Nanobody variants against 3-hydroxybutyryl-CoA dehydratase

Target, 3-hydroxybutyryl-CoA dehydratase from Eubacteriales: MSLKGIVLKKMEDIKVGDVAYFSKTVTEADIMMFAQLSGDYAPQHVSAEFGKTMMYKSRIAHGMLTAGLICPVLNRLCGDGSVTYSQEIKFKSAVLLNDTVTVRGEVVELIPEENKVKIDVVCRKQGTGPEDRPLILAAFVQKLEITSLDV

Starting nanobody: EVQLVESGGGLVQPGGSLRLSCAASGFKVSYTYMSWVRQAPGKGLEWIGRISGGGSTKYNPSLKSLVTISRDNSKNTLYLQMNSLRAEDTATYYCAKIIKNSSDYGYHFYFDYWGQGTTVTVSS

Predicted complex (target, then binder):
């Protein structure tokens, strides 16, 4: 059973090699909202004049804002009833104002005894591919907490 | 406990065919990437190919026309079909459970578990 718009997955619905993508341009509005939400108003994120003095000649997105863009991919691969059990995230390159971030997630292992799924994640900026340095490398373990609804 | 047991090796004449088996226990072969590798006497390891949980395969380009990887999920068994065998195909053949990880310049596969191997000798 499912509610409209909610997709739940069981372990049997998930296969090693499944891939999902999500893409978003990180705008000034996104950065300022994350600053407000998190309390992180460090000038490299929020000050245009400070950004001009940086190597990149631009403000940069919060690392955690960019990492949050991974979540839609996890939901697509593992269903809306999954939660993150653990994660390891490496920040390889800065995300500049107005960069477009593309997230790729891949199911690399199933652990049915624990209702867990391992996901390999790469985030890349516009105009780059596998031969270029990524923005983020990450590994997630998702747990399938809700696989059905009794409604 | 994860175990991988290869079988089906032996003596075969040049031009012959052989199918190797890899019986897995402690996990399901469809839950991970699986690979075949070989090691000729006195040589390093040579990658043959891999198969995903969904059945997608990729092969070493130098061996692609000679080998086929398949599996039987109901028997939890991986197979390597080899055709038109040559003396240079004499080696110990291993199956392996492998893990895919992204890296700075693409991805790598790490060998998590592998078996003791089965020996294939191609000789007249």
């Amino acid at each position: 059973m499912s509610l409209k718009g909610i997709v739940l997955k069981k372990m049997e619905d998930i296969k090693v090699g499944d891939v999902a993508y999500f893409s978003k341009t990180v705008t000034e509005a996104d950065i300022m909202m994350f600053a407000q939400l998190s309390g992180d108003y460090a000038p490299q994120h929020v000050s245009a004049e400070f950004g001009k003095t940086m190597m990149y000649k631009s403000r940069i997105a919060h690392g955690m804002l960019t990492a949050g863009l991974i979540c839609p991919v996890l939901n697509r691969l593992c269903g809306d009833g999954s939660v993150t059990y653990s994660q390891e995230i490496k920040f390889k390159s800065a995300v500049l104002l107005n960069d477009t971030v593309t997230v790729r997630g891949e199911v690399v292992e199933l652990i049915p005894e624990e209702n867990k799924v391992k996901i390999d994640v790469v985030c890349r900026k516009q105009g780059t591919g596998p031969e270029d340095r990524p923005l983020i490398l990450a590994a997630f373990v998702q747990k399938l907490e809700i696989t059905s609804l009794d409604v | 406990e994860v175990q991988l047991v290869e079988s089906g090796g032996g003596l075969v004449q040049p031009g012959g065919s052989l199918r190797l088996s890899c019986a897995a226990s402690g996990f399901k072969v469809s839950y991970t990437y699986m690979s075949w590798v070989r090691q000729a006497p006195g040589k390093g390891l040579e990658w043959i190919g891999r198969i995903s949980g969904g059945g997608s395969t990729k092969y070493n380009p130098s061996l692609k026309s000679l080998v086929t990887i398949s599996r039987d999920n109901s028997k939890n068994t991986l197979y390597l079909q080899m055709n038109s065998l040559r003396a240079e195909d004499t080696a110990t053949y291993y199956c392996a459970k492998i893990i895919k990880n992204s890296s700075d310049y693409g991805y790598h596969f790490y060998f998590d578990y592998w078996g003791q191997g089965t020996t294939v000798t191609v000789s007249s």

The site lies mostly on target strands, where nonpolar V108, L110 and L137 mix with charged E88, K90, E106, E109 and D120. Target loops contribute V16 and P112. Residues are numbered sequentially along each chain, not by an antibody scheme.

All structures are computed, as is every judgment of whether a swap helps or harms binding; nothing is measured. Each design is compared with the parent sequence, meaning the best so far.

1. Q: How does S30T, in CDR1, compare with the starting nanobody?

A: It comes out ahead in the prediction and becomes the parent sequence. S30 only grazes target V16, while T30 grazes L110 too. Binder G53 also gains a backbone-to-backbone hydrogen bond with target V16, so the added methyl group may act indirectly, by adjusting how the loops sit.

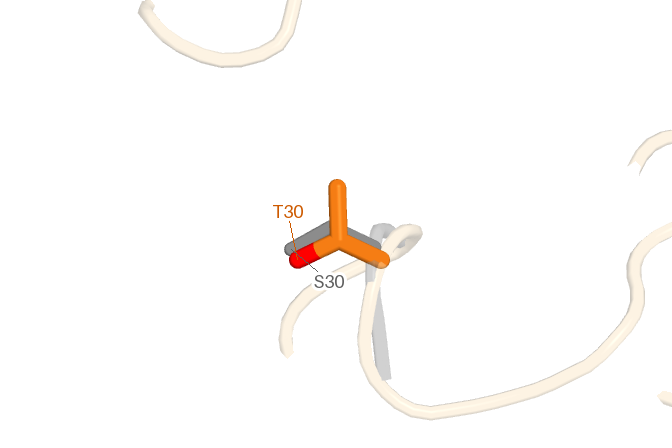
S30T is shown with the old side chain gray and the new one orange; target residues, blue in close-ups, are too distant to appear here. Each close-up shows one of several predicted models, with close polar atoms joined by dashes; some don't hold up in repeat predictions, and the text doesn't count them.

2. Q: What follows from Y31F+S103I+Y105M, spanning CDR1 and CDR3?

A: The design is a better predicted binder, and all three swaps carry forward. F31 keeps tyrosine's contacts with target L110 and P112. Whereas S103 only brushes target L137, I103 rests against E88, I89, K90, L137 and A138, with a backbone hydrogen bond to K90. M105 gives up tyrosine's packing against target E131 and D132, and binder D104 loses its salt bridge to target K92. The new packing plausibly outweighs these losses, though this design isolates no swap.

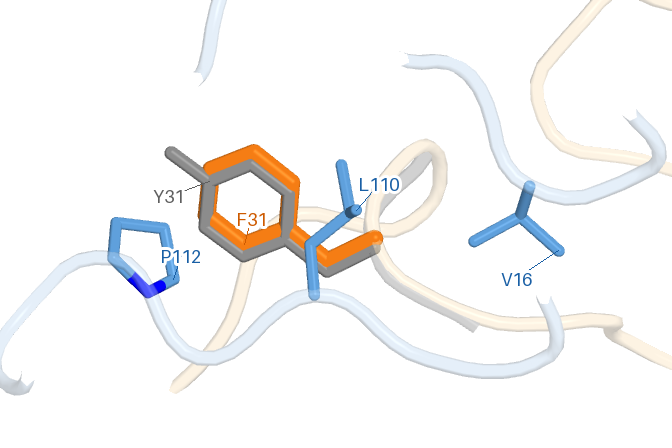
Y31F is shown with target V16, L110 and P112.

3. Q: How does F31Y+G54S, in CDR1 and CDR2, fare?

A: It is more likely to bind, by the model, and becomes the parent sequence. Either ring at position 31 lies against target L110 and P112, with the backbone hydrogen-bonded to L110. S54, like G54, only skims target K15 and V16. These contacts do not explain the gain.

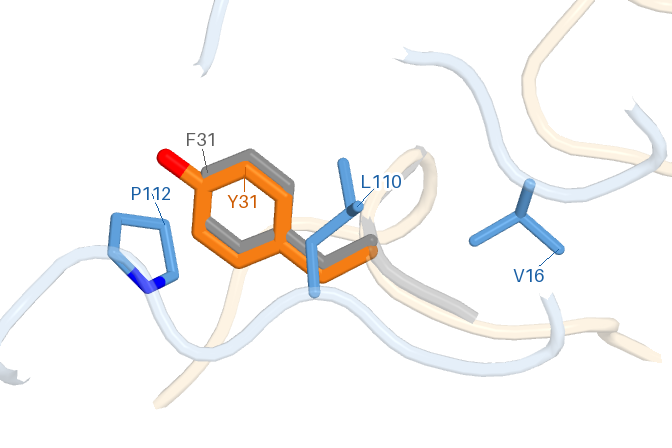
F31Y appears beside target V16, L110 and P112.

4. Q: What is the effect of Y31L+Y33M+N101H, in CDR1 and CDR3?

A: The design falls far behind in the prediction and is dropped. L31 and H101 keep their predecessors' contacts. Y33 packs against target V16, E106 and V108 and hydrogen-bonds to E106, but M33 retains only V16. Binder G53 loses its bond to target V16, and binder I99 replaces K100 against target V108. Losing Y33 is a likely cause, although the swaps cannot be separated.

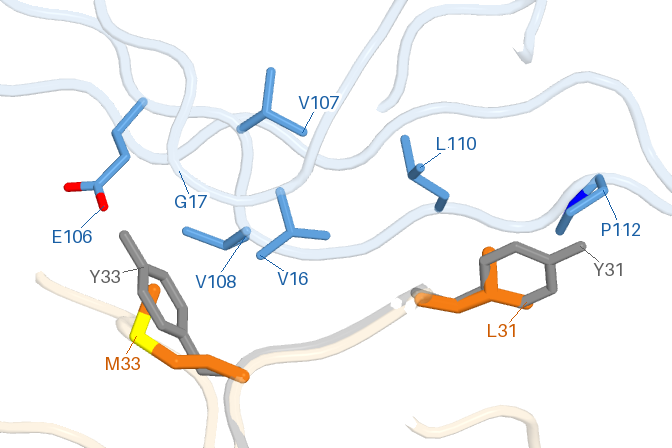
Y31L and Y33M are shown with target residues including V16, E106, V108, L110 and P112.

5. Q: Where does G53F, in CDR2, stand against the parent sequence?

A: It is a far poorer predicted binder and is not kept. G53 shares a backbone hydrogen bond with target V16, whereas the variant cannot be placed reliably on the target. Such a close backbone approach probably leaves no room for a ring, or needs glycine's flexibility.

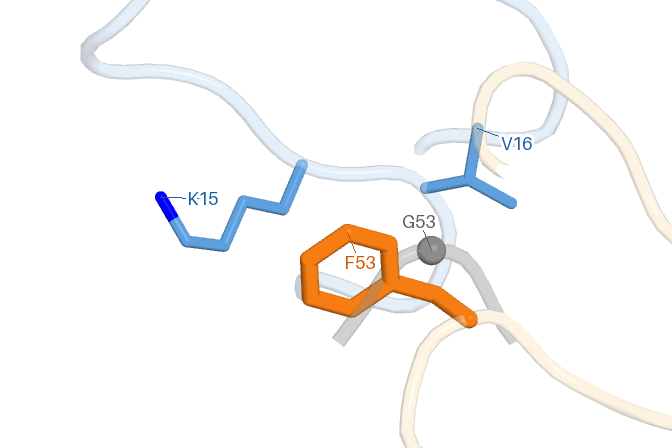
G53F is drawn with target K15 and V16.

6. Q: What does T32K do in CDR1?

A: It makes the nanobody much less likely to bind, by the model, so T32 stays. Both side chains lie against target E109, and lysine adds a salt bridge to it. However, binder K97 loses its own bridge to E109. The swap seems merely to exchange one ion pair for another while removing a compact side chain that may support the loop.

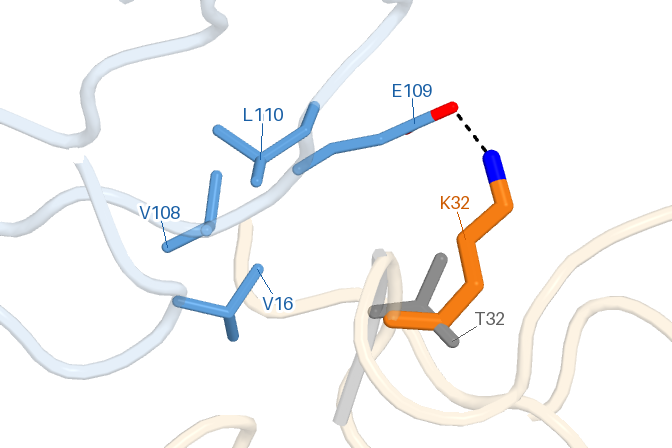
T32K is shown with target V16, V108, E109 and L110.

7. Q: How does T32K+S102I, in CDR1 and CDR3, turn out?

A: The pair comes out far behind in the prediction and is discarded. In the parent sequence, T32 meets target E109 and S102 hydrogen-bonds to target D120 through backbone and side chain. No dependable pose emerges for the variant. Isoleucine lacks serine's hydroxyl, but T32K does badly alone, so the cost of S102I is unknown.

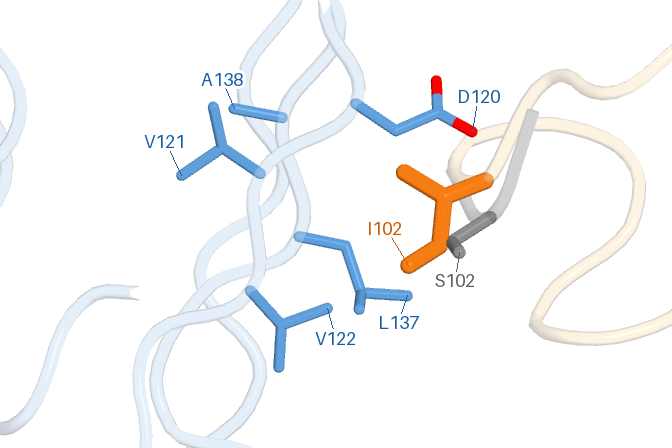
S102I appears with target D120, V121, V122, L137 and A138.

8. Q: What happens with Y33R, in CDR1?

A: A much poorer predicted binder results, and Y33 stays. The model cannot settle on a placement for the variant. Arginine could in principle pair with target E106, but it probably cannot replace a ring that covers target V16 and V108 while holding a hydroxyl toward E106.

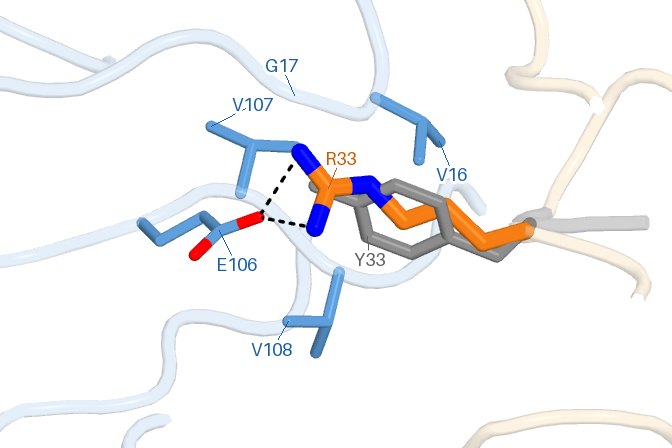
Y33R is drawn with target V16, G17, E106, V107 and V108.

9. Q: How does Y33T+K97N+I103V, across CDR1 and CDR3, compare?

A: By the model it is far less likely to bind, and the parent sequence stands. The swaps remove the ring at 33, take away the charge that pairs with target E109, and shorten the side chain lying against target L137 and A138. The variant's pose is uncertain, and no single swap can be blamed.

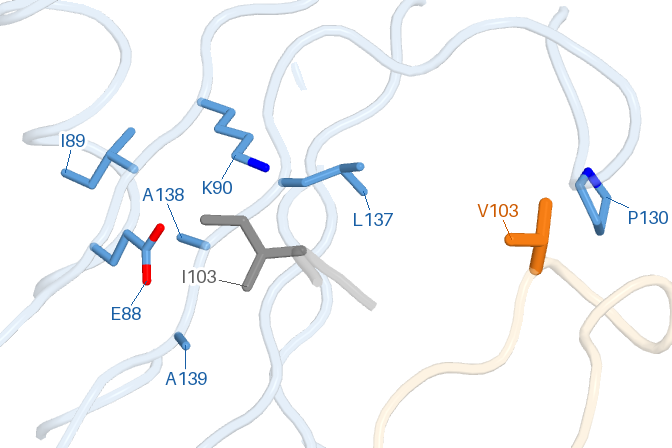
I103V is laid onto the parent sequence's pose, with target residues including E88, K90, L137 and A138.

10. Q: What comes of I103N, in CDR3?

A: The prediction puts it far behind, so I103 stays. Isoleucine's broad packing and backbone hydrogen bond to target K90 give way to a glancing contact with target L137. Binder D104 regains its salt bridge to target K92, and binder S54 gains a backbone bond to target V16, but these apparently do not compensate. A polar amide seems ill suited to a patch offering mostly carbon surface.

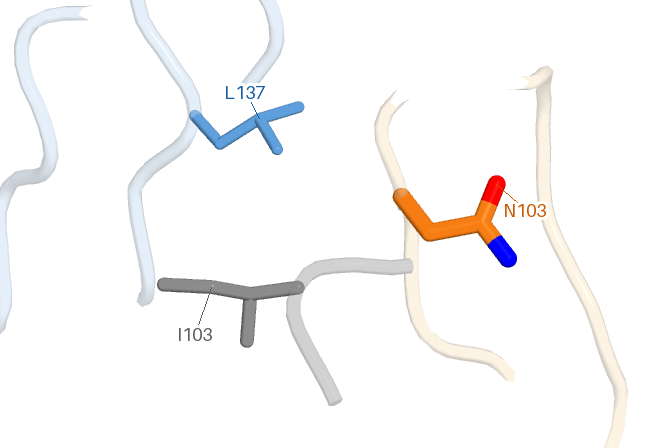
I103N is shown with target L137, the old binder laid onto the new pose.

11. Q: How does K100L, in CDR3, fare?

A: It is a far poorer predicted binder and is set aside. K100 packs against target E106 and V108 and forms a salt bridge with E106, despite the nearby positive charge of target R104. L100 touches target V108 and D120 but cannot form the bridge. That ion pair appears to matter more than relief from repulsion or a new hydrogen bond between binder Y107 and target R104.

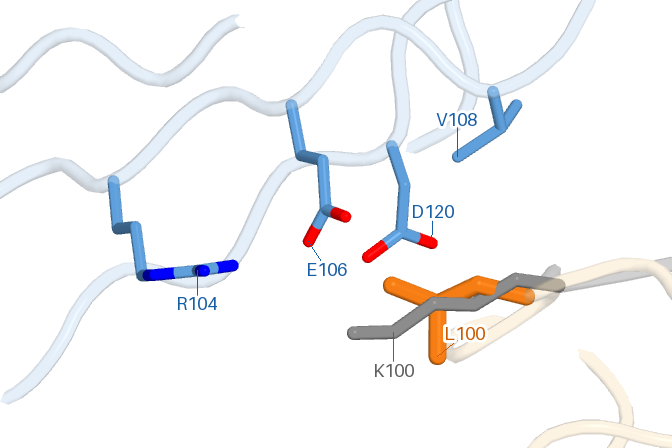
K100L appears with target R104, E106, V108 and D120.

12. Q: What is the result of Y33F+G53Q+S54R, in CDR1 and CDR2?

A: The design is much less likely to bind, by the model, and none of its swaps is kept. It has no trustworthy pose. Phenylalanine lacks the hydroxyl that bonds to target E106, glutamine may crowd the approach to target V16, and arginine brings positive charge near target K15. Any of these could contribute.

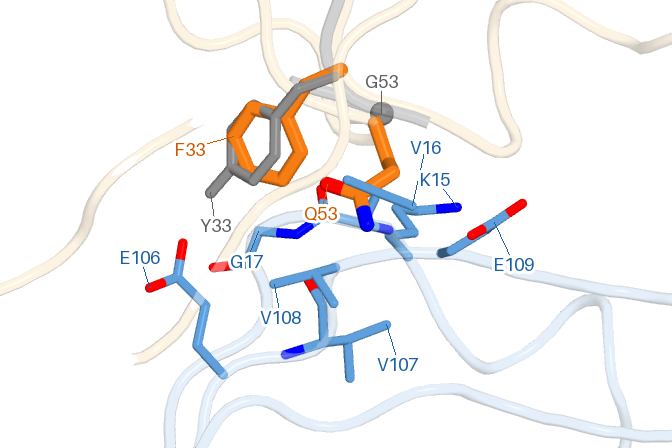
Y33F and G53Q are laid onto the parent sequence's pose, with target residues including K15, V16, E106 and V108.

13. Q: Where does I103S, in CDR3, land?

A: It lands far behind in the prediction, leaving the parent sequence unchanged. Of isoleucine's contacts, serine keeps only a light touch on target L137. Binder D104 and G106 pick up bonds to target K92 and P130, respectively, while binder D112 comes near the like-charged target E109. As with asparagine, lost nonpolar packing is the likely cost.

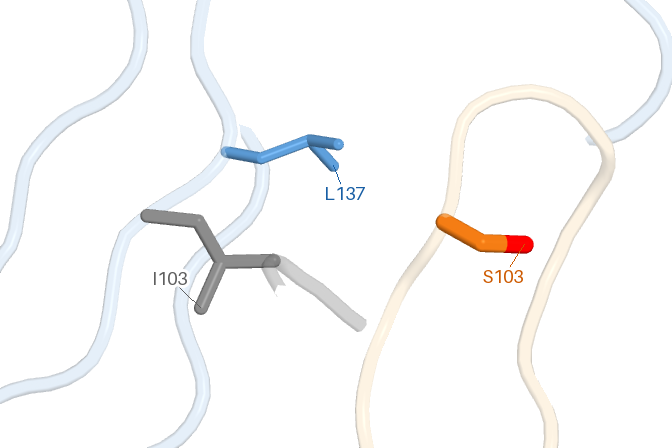
I103S is drawn with target L137, the old binder laid onto the new pose.

14. Q: What does Y33L do in CDR1?

A: It yields a much poorer predicted binder and is dropped. The model gives no reliable arrangement of the complex. Leucine is nonpolar but has neither tyrosine's flat ring nor its hydroxyl, suggesting that hydrophobicity alone is not enough beside target V16, E106 and V108.

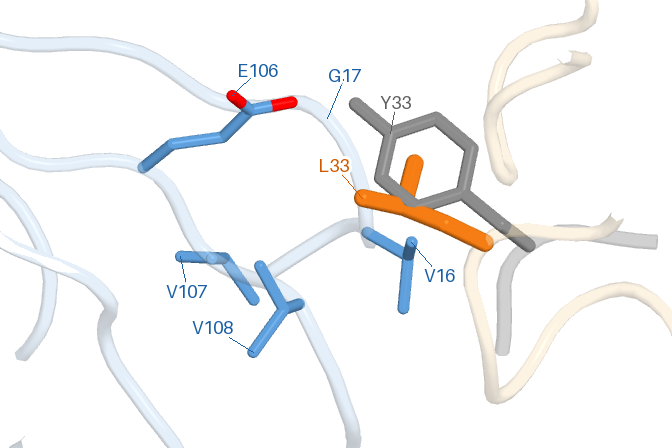
Y33L is shown with target V16, G17, E106, V107 and V108.

15. Q: How does M105Y, in CDR3, compare?

A: This design comes out ahead in the prediction and becomes the parent sequence. Neither residue holds a consistent contact with the target, and binder I103 no longer packs against target I89. The contacts leave the improvement unexplained.

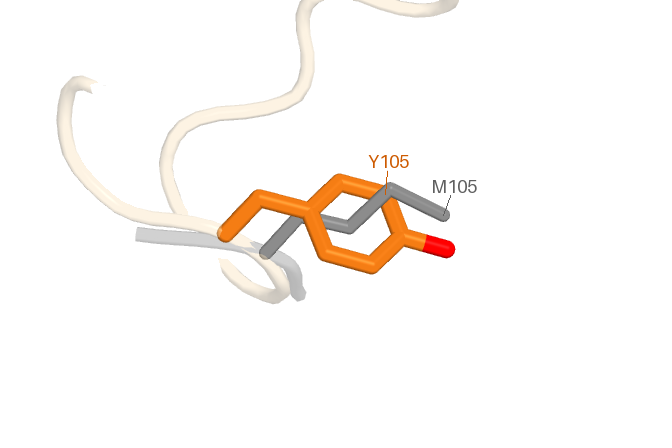
M105Y is shown with no target residue near enough to draw.

16. Q: What follows from Y33R+S52G+K100T, with a swap in each CDR?

A: The design is far less likely to bind, by the model, and is not kept. It cannot be positioned with confidence. In the parent sequence, Y33 and K100 both engage target E106 and V108, while S52 only brushes target V16. Y33R did badly alone in an earlier parent sequence, so it may be sufficient to explain this result.

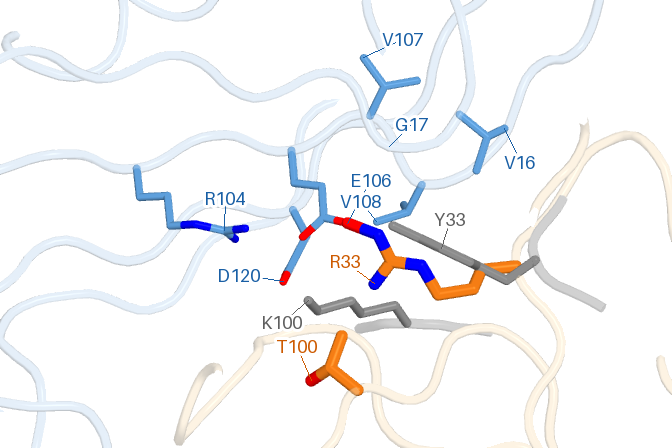
Y33R and K100T appear with target residues including V16, R104, E106, V108 and D120.

The best overall is design 15, which differs from the start by S30T+G54S+S103I. It is a far better predicted binder than the starting nanobody, and its interface is modelled with confidence.

Final sequence: EVQLVESGGGLVQPGGSLRLSCAASGFKVTYTYMSWVRQAPGKGLEWIGRISGSGSTKYNPSLKSLVTISRDNSKNTLYLQMNSLRAEDTATYYCAKIIKNSIDYGYHFYFDYWGQGTTVTVSS

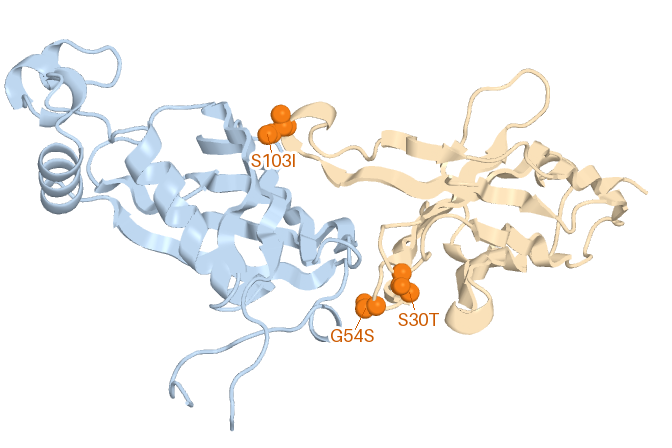
The final complex shows the target in pale blue and the binder in pale orange, with side chains that differ from the start as orange spheres.

The predictions favor an interface shared among all three CDRs. In CDR1, they favor a ring at 31 against target L110 and P112, compact T32 against target E109, and Y33 covering target V16 and V108 while hydrogen-bonding to E106. In CDR2, G53 lets the backbone meet target V16. In CDR3, they favor positive K100 paired with target E106 and nonpolar I103 against target E88, K90, L137 and A138. Binder S102 hydrogen-bonds to target D120, though no design tests it alone.

The predictions disfavor replacing Y33 with arginine or leucine, adding bulk at 53, placing lysine at 32, trading the charge at 100 for leucine, and putting a small polar side chain at 103.